User: The target is a GntR C-terminal domain-containing protein from Eubacteriaceae.

Target sequence: MVEFRECMEEMVLRTAMKKATDGDIVHLSQIIKDIRRSYESGDKEKAAYLDYKFHVAIADICGNPYISKLVNGIYEIFSLSIEDTINTQELFDKAEGYHKEILRCIQEKDVKSIDAAVEKSMTFWHDKDN

Starting nanobody, numbered sequentially along the chain: EVQLVESGGGVVQPGGSLRLSCAASGFKSPAIMMYWYRQAAGIERELIASISYDGSAKYVKSVKGRFTISRDNSENTMYLQMNSLRAEDTGLYYCAKLGLVDDDDDDDDDLVKMYWGQGTLVTVSS

Structure prediction before any mutation:
């Protein structure tokens, strides 16, 4: 489940990196800011919805409506509760850090860091069971 | 240190030519987009040309056919070849690019900003 999502996001990110415009970068940066604003205002459901919209926006850069529909469907399958993604300060901080790193990778065309950025965005809990 | 430095401005007669350069330094990678703006006295800066990483260029109507933007990604340098110059082309010419903001102090919430050079003066006069 997590492995499938990782593979899909890596493919989507590499494709988006090739196609992203400055307008896309500004748009992604605005979503990141809106997530923080919503979280700080206490609207955690809106913040989680915007987290999802961040990933959809990246898929849309690829310019393929089937990829966009796939990404939308996969988030519906794998994320049944939006609140589970950024409902605590710890989860929000990790998500924000990973969104900013994704933005950096796209802006700087940092192909080598793509896989690590995706792993950080998915691996919230490796050390929580210790 | 992120820096954009324009050069190549000067005084020319109408119909003359100039070639502007913009050297970008301190950036980790070449920009997705680079821009030339110009500012005549008493007027806001106007975008006149843009160029993507792959070399695709766009121009405003007033310069199309007379100006050519190009870039050398290996040197992080952008150029503006200006031909058939007119008196109304007189002004300060700026290069610009979008870039990431240093994130050690997140007070401003801005993640990206437009970086500007200091400008190079072009004067077209008889």
């Amino acid at each position: 489940m997590v492995e499938f999502r990782e593979c899909m996001e890596e493919m989507v990110l590499r494709t988006a990196m090739k196609k992203a415009t400055d307008g896309d970068i500004v748009h992604l940066s605005q979503i990141i800011k809106d997530i923080r604003r919503s979280y700080e205002s206490g609207d955690k459901e809106k913040a989680a919805y915007l987290d999802y919209k961040f990933h959809v926006a990246i898929a849309d850069i690829c310019g393929n409506p089937y990829i966009s529909k796939l990404v939308n469907g996969i988030y519906e399958i794998f994320s049944l509760s939006i609140e589970d993604t950024i409902n605590t300060q710890e989860l929000f901080d990790k998500a924000e850090g990973y969104h900013k790193e994704i933005l950096r990778c796209i802006q700087e065309k940092d192909v080598k860091s793509i896989d690590a950025a995706v792993e950080k965005s998915m691996t919230f809990w490796h050390d929580k069971d210790n | 240190e992120v820096q954009l430095v324009e050069s190549g401005g000067g005084v020319v007669q109408p119909g003359g030519s100039l070639r502007l350069s913009c050297a970008a330094s301190g950036f980790k990678s070449p920009a997705i987009m680079m821009y030339w703006y110009r500012q005549a006295a008493g007027i806001e800066r106007e975008l006149i040309a843009s160029i993507s990483y792959d070399g695709s260029a766009k121009y405003v109507k007033s310069v199309k056919g007379r100006f050519t933007i190009s870039r050398d990604n290996s040197e992080n340098t952008m150029y503006l070849q200006m031909n058939s110059l007119r008196a109304e082309d007189t002004g300060l010419y700026y290069c610009a690019k979008l870039g990431l903001v240093d994130d050690d102090d997140d007070d401003d919430d801005d993640l990206v900003k437009m970086y500007w050079g200091q400008g190079t003066l072009v004067t077209v006069s008889s």

Expert: Every structure and every verdict on binding here is a prediction from a modeled interface, not a measurement.

User: What happens with binder Leu100 to Tyr?

Expert: Leu100, in CDR3, lies against the target's Arg104, Gln107 and Glu108. The candidate ranks worse, so the starting design remains the incumbent. Tyrosine cannot be placed reliably; its ring may be too bulky for the space leucine fills.

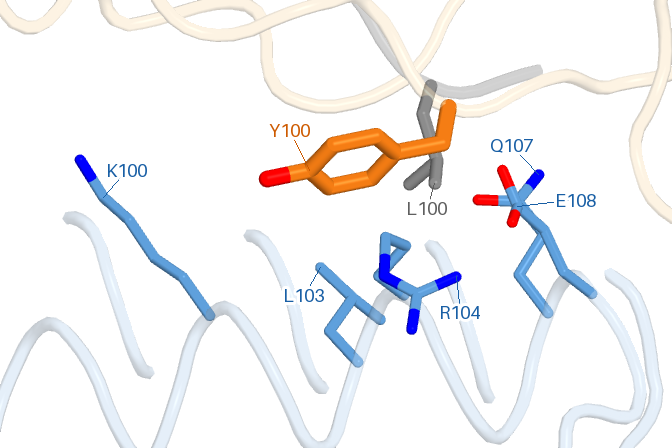
Binder Leu100 to Tyr near target Arg104, Gln107 and Glu108, with the old side chain gray, the new one orange and target residues blue. In every panel, a dashed line is a polar contact in that particular model; the discussion ignores those that don't recur across predictions.

User: What about Ala31 to Gly together with Met33 to Tyr, in CDR1?

Expert: Ala31 has no consistent partner, while Met33 rests against target Asp22. The pair is predicted to bind better and becomes the incumbent. Gly31 grazes target Gln107, and Tyr33 covers target Thr21 and Asp22. Elsewhere, binder Val112 gains target Val26, and binder Lys28 loses target Glu108. The loop may settle differently, but this comparison cannot credit either mutation alone.

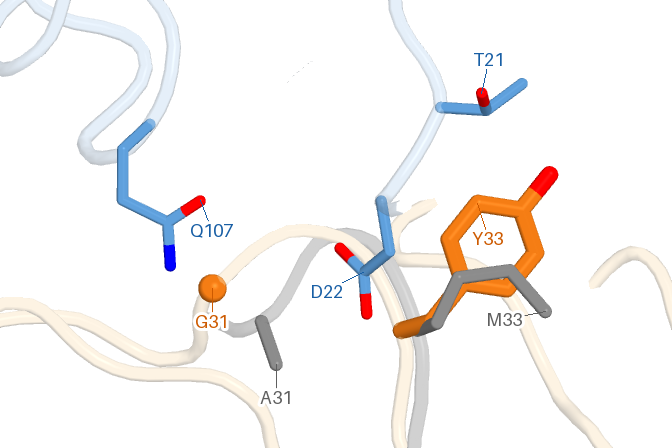
Binder Ala31 to Gly and Met33 to Tyr, with target Thr21, Asp22 and Gln107.

User: And binder Ile32 to Pro with Tyr33 to Thr?

Expert: Ile32 contacts target Ile25, and Tyr33 meets target Thr21 and Asp22. This candidate ranks about the same, so the incumbent stays. Pro32 only skims target Ala20, Asp22 and Gln107, and Thr33 hardly reaches Asp22. Binder Ser29 gains a hydrogen bond to the backbone of target Glu108. The mutations could be neutral or could offset each other.

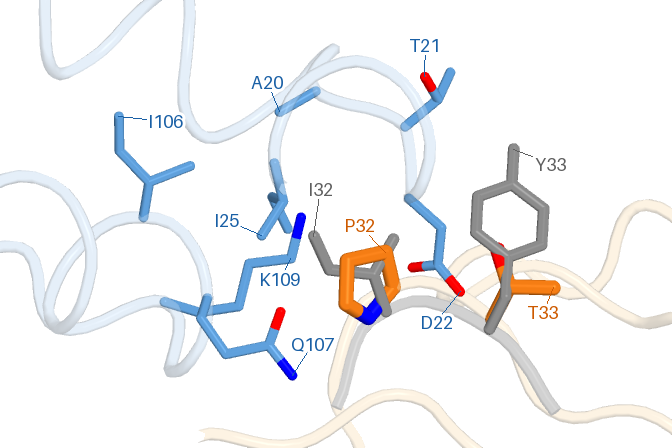
Binder Ile32 to Pro and Tyr33 to Thr, with target Ala20, Thr21, Asp22, Ile25 and Gln107.

User: How does binder Ser29 to Arg plus Leu98 to Arg fare?

Expert: Ser29, in CDR1, sits against target Glu108. Leu98, in CDR3, nestles among target Asp22, Ile25 and Val26, and its backbone hydrogen-bonds to target Gln107. Predicted binding is far weaker, and both mutations are dropped. No dependable bound arrangement emerges. Either long, charged side chain could be disrupting the fit.

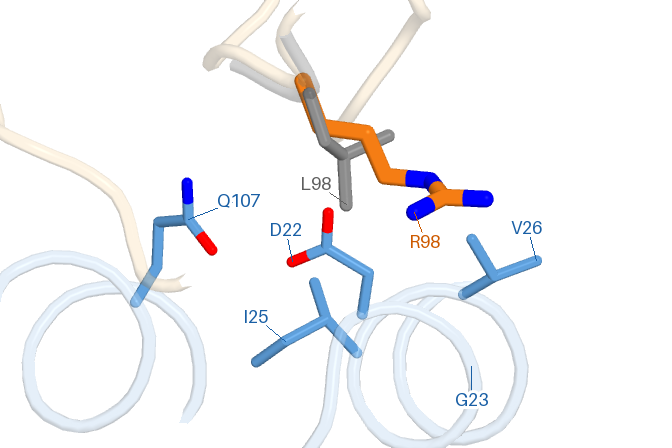
Binder Leu98 to Arg, overlaid on the incumbent's pose, with target Asp22, Ile25, Val26 and Gln107.

User: What does binder Tyr33 to Thr do alone?

Expert: The tyrosine lies across target Thr21 and Asp22. With threonine the candidate ranks better and takes over as incumbent. Thr33 merely brushes Asp22, so added contact does not explain the gain; a smaller side chain may be easier to accommodate. This also suggests that Pro32 cancelled the benefit in the earlier pair.

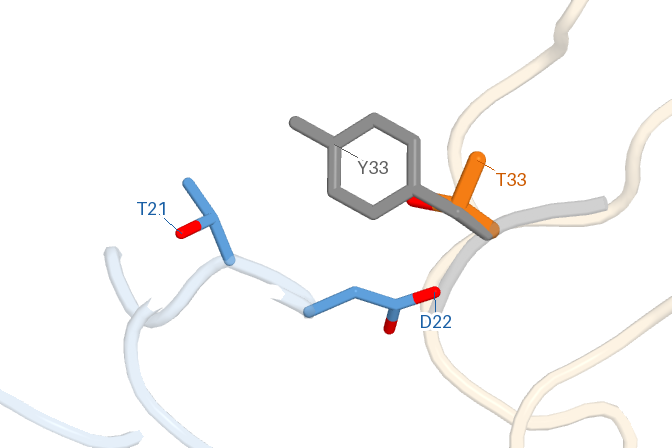
Binder Tyr33 to Thr beside target Thr21 and Asp22.

User: What about Gly99 to Ser, in CDR3?

Expert: Gly99 makes faint contact with target Gln107. The candidate ranks far worse, so glycine stays. The model cannot settle on a placement for the variant. Between the binder's Leu98 and Leu100, there may be no room for a side chain, or the backbone may need a bend that glycine adopts most easily.

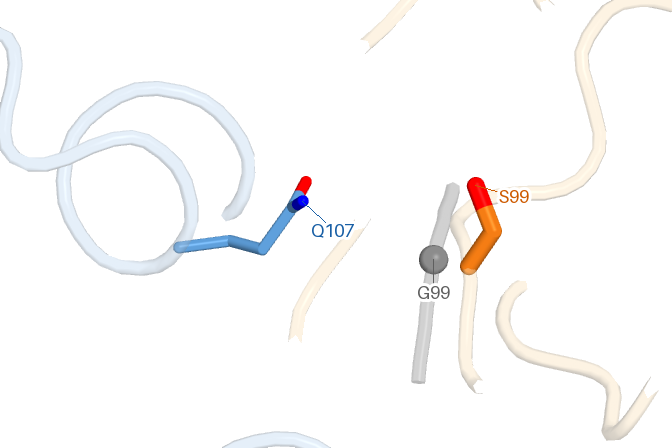
Binder Gly99 to Ser beside target Gln107.

User: And binder Ser29 to Arg by itself?

Expert: Ser29 leans on target Glu108. Arginine here is predicted to bind far more weakly, leaving the incumbent in place. Its contacts cannot be assigned with confidence. Although arginine can pair with glutamate, the likely problem is that it is too long for this close approach.

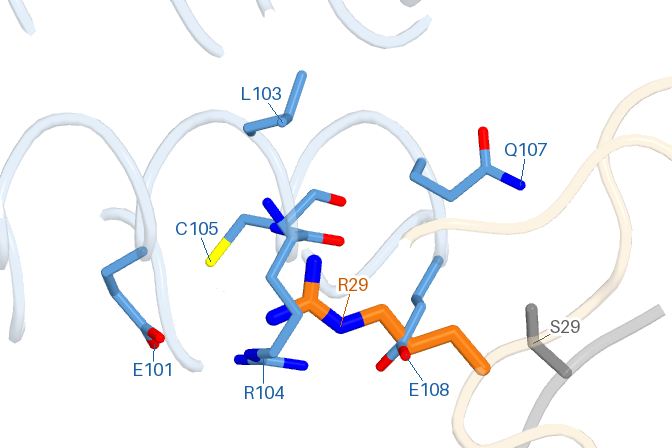
Binder Ser29 to Arg, overlaid on the incumbent's pose, near target Arg104, Gln107 and Glu108.

User: What happens with binder Gly31 to Ala?

Expert: Gly31 lightly touches target Gln107. Restoring alanine ranks worse, and glycine is kept. Ala31 finds no steady partner, although binder Ile32 now reaches Gln107. This isolates a benefit of glycine in the incumbent, perhaps through the backbone freedom it gives CDR1.

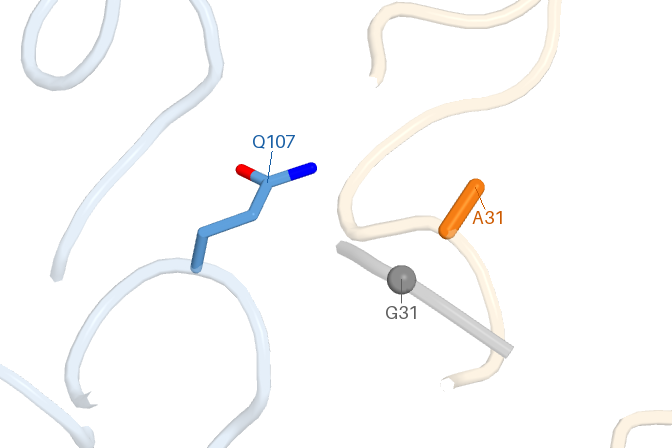
Binder Gly31 to Ala beside target Gln107.

User: How about Asp110 to Gln, in CDR3?

Expert: Asp110 forms a salt bridge with target Lys33. The candidate is predicted to bind far worse and is set aside. Its position on the target is uncertain. Glutamine can hydrogen-bond but carries no charge, which suggests that the charge pairing matters here.

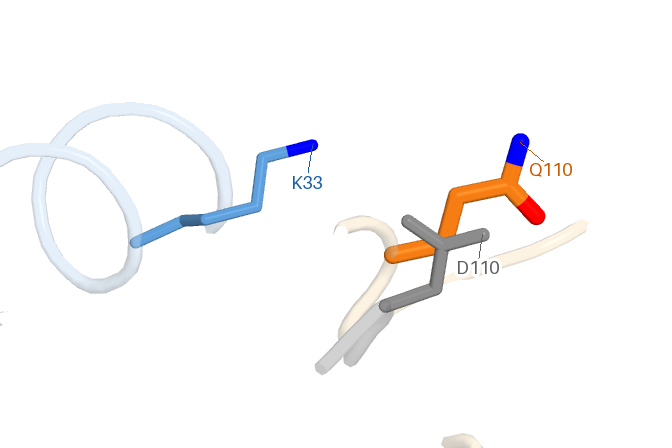
Binder Asp110 to Gln beside target Lys33.

User: And binder Gly31 to Ser?

Expert: The glycine has only its glancing contact with target Gln107. Serine ranks worse, so the incumbent holds. Like alanine, it makes no lasting target contact. With both a polar and a nonpolar replacement falling behind, the cost probably comes from having a side chain at all.

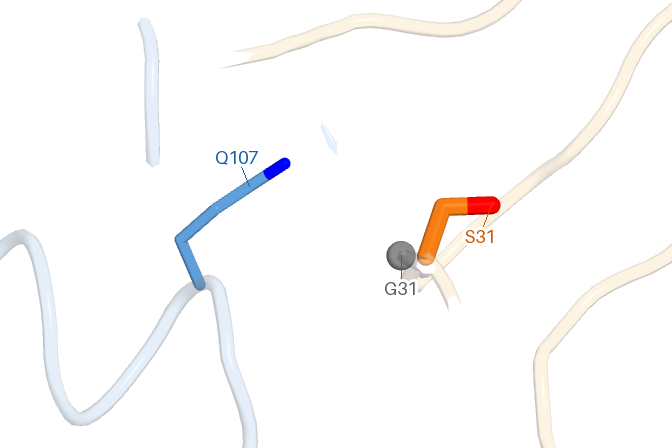
Binder Gly31 to Ser beside target Gln107.

User: What does binder Leu98 to Arg do alone?

Expert: Leu98 fits against target Asp22, Ile25 and Val26, with its backbone bonded to target Gln107. Predicted binding falls sharply, and leucine is retained. The variant has no trustworthy docked position. Despite the nearby Asp22, placing a charge against the hydrophobic Ile25 and Val26 is probably costly. Each arginine of the earlier pair is therefore damaging on its own.

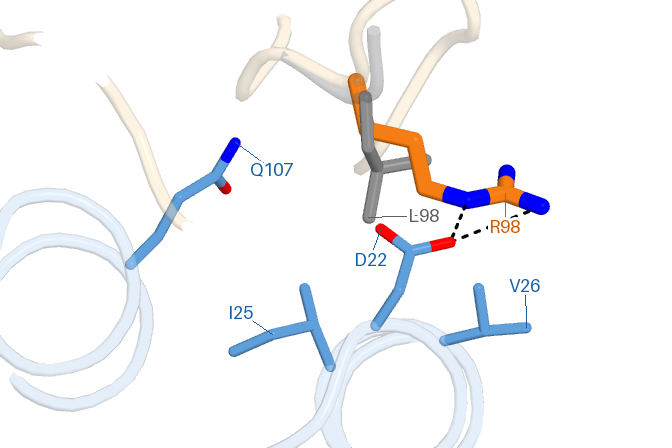
Binder Leu98 to Arg with target Asp22, Ile25, Val26 and Gln107.

User: What about Asp109 to Tyr, in CDR3?

Expert: Asp109 only just reaches target Lys33. The ranking is essentially unchanged, and the incumbent stays. Tyr109 spreads over target Ile32, Lys33, Arg36, Glu96 and Lys100 and hydrogen-bonds to Glu96, while binder Val112 loses target Ser29. That loss, or the removal of a negative charge near basic residues, may offset the new contacts.

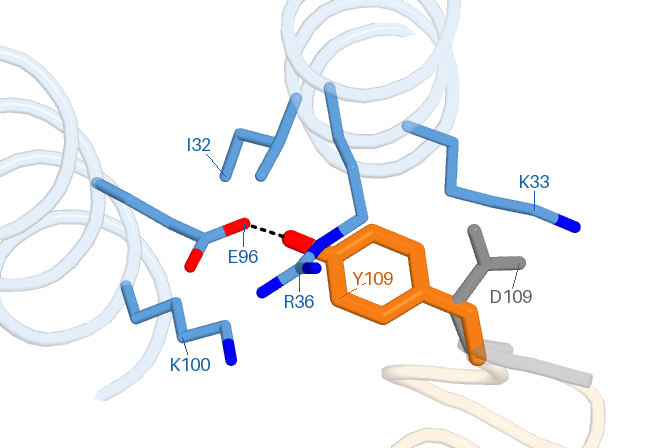
Binder Asp109 to Tyr with target Ile32, Lys33, Arg36, Glu96 and Lys100.

User: And binder Leu98 to Pro with Asp109 to Glu?

Expert: Leu98 engages target Asp22, Ile25, Val26 and Gln107, while Asp109 grazes target Lys33. This candidate ranks far worse, and neither mutation is carried forward. No reliable complex is predicted. Proline is the likelier cause, since it shortens the side chain and constrains a backbone that bonds to Gln107, but the glutamate's share cannot be separated.

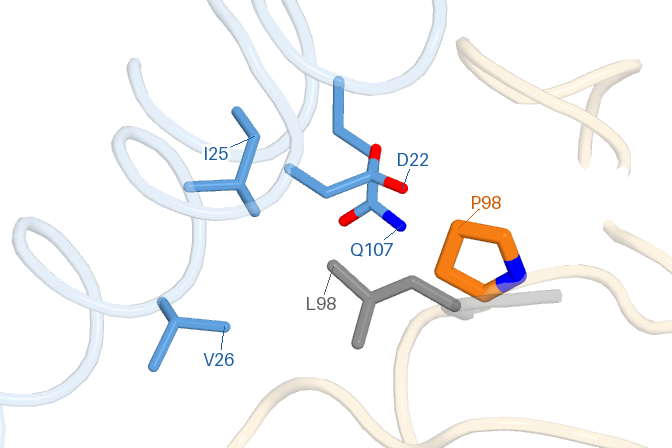
Binder Leu98 to Pro with target Asp22, Ile25, Val26 and Gln107.

User: How does Leu111 to Glu, in CDR3, fare?

Expert: Leu111 sits among the target's Ser29, Ile32, Lys100 and Leu103. With glutamate the nanobody is predicted to bind far more weakly, so the incumbent stands. The new contacts are unresolved. Burying a carboxylate against target Ile32 and Leu103 probably costs more than nearby Lys100 can repay.

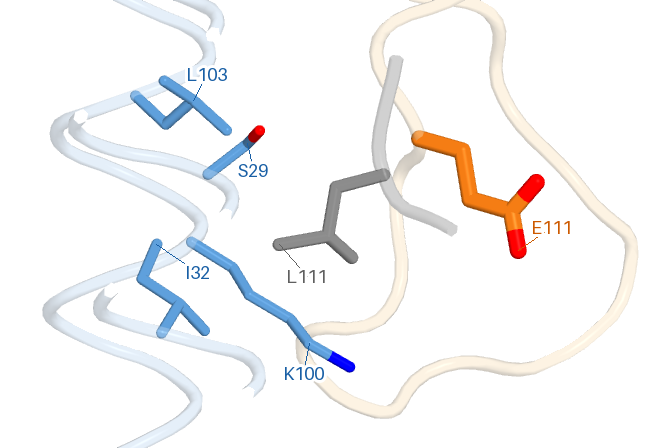
Binder Leu111 to Glu, overlaid on the incumbent's pose, with target Ser29, Ile32, Lys100 and Leu103.

User: What about binder Ile32 to Leu?

Expert: In the incumbent, this CDR1 isoleucine contacts target Ala20, Thr21 and Ile25. Leucine ranks far worse and is not kept. The model gives it no secure placement. Because the two residues match in size and are both hydrophobic, shape is the likely issue: isoleucine branches closer to the backbone.

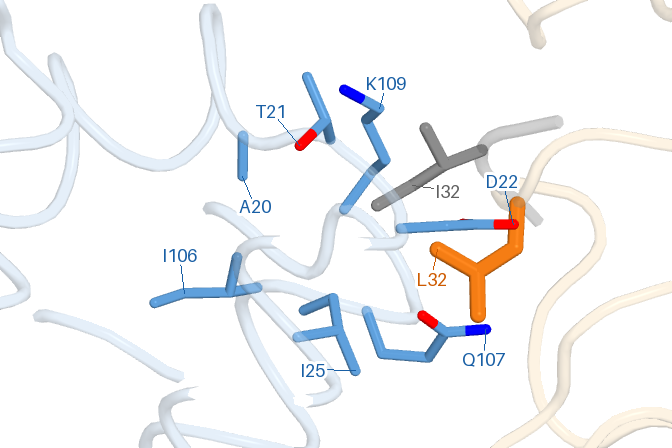
Binder Ile32 to Leu, overlaid on the incumbent's pose, near target Ala20, Thr21 and Ile25.

User: And binder Thr33 to Ser?

Expert: Thr33 has marginal contact with target Asp22. The candidate is predicted to bind more tightly and becomes the incumbent. Ser33 also just brushes Asp22, so the contacts do not explain the gain. The order of tyrosine, threonine and serine suggests that less bulk suits this position.

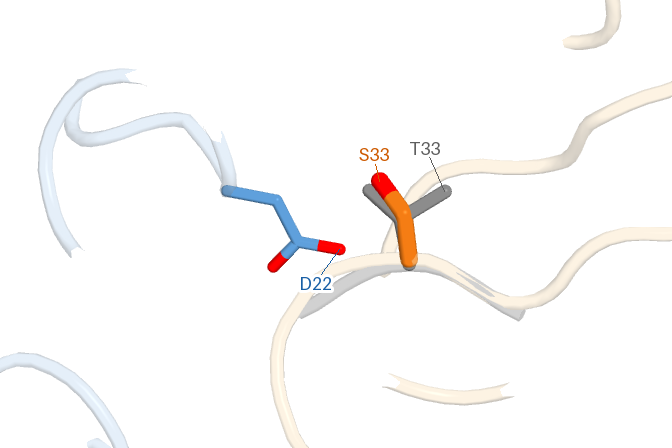
Binder Thr33 to Ser beside target Asp22.

User: Which candidate is best overall?

Expert: The best is this incumbent: EVQLVESGGGVVQPGGSLRLSCAASGFKSPGISMYWYRQAAGIERELIASISYDGSAKYVKSVKGRFTISRDNSENTMYLQMNSLRAEDTGLYYCAKLGLVDDDDDDDDDLVKMYWGQGTLVTVSS

Its net mutations are Ala31 to Gly and Met33 to Ser. It ranks far better than the start, and its interface is predicted with moderate confidence.

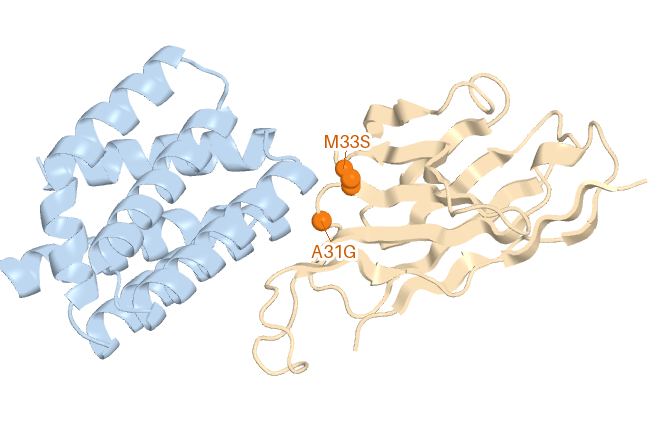
The whole final complex, with the target pale blue, the binder pale orange and the changed binder positions 31 and 33 as orange spheres.

User: What does this target want from a binder?

Expert: The predictions favor aliphatic side chains against the target's helices. Binder Leu98 covers target Ile25 and Val26, binder Leu111 meets target Ile32 and Leu103, and binder Leu100 lies along target Arg104, Gln107 and Glu108. In CDR1, isoleucine at position 32 suits target Ala20, Thr21 and Ile25.

They also favor a negative charge at binder position 110, facing target Lys33. In the final model, binder Asp109 pairs with that lysine too, binder Asp103 pairs with target Lys100, and binder Tyr35 hydrogen-bonds to target Asp22, though no candidate shows these to be required.

Around these anchors, the predictions prefer small binder residues: glycine at 31 and 99, and serine at 29 and 33. They disfavor arginine at 29 or 98, glutamate at 111, glutamine at 110, tyrosine at 100, probably proline at 98, and even the seemingly mild switch to leucine at 32.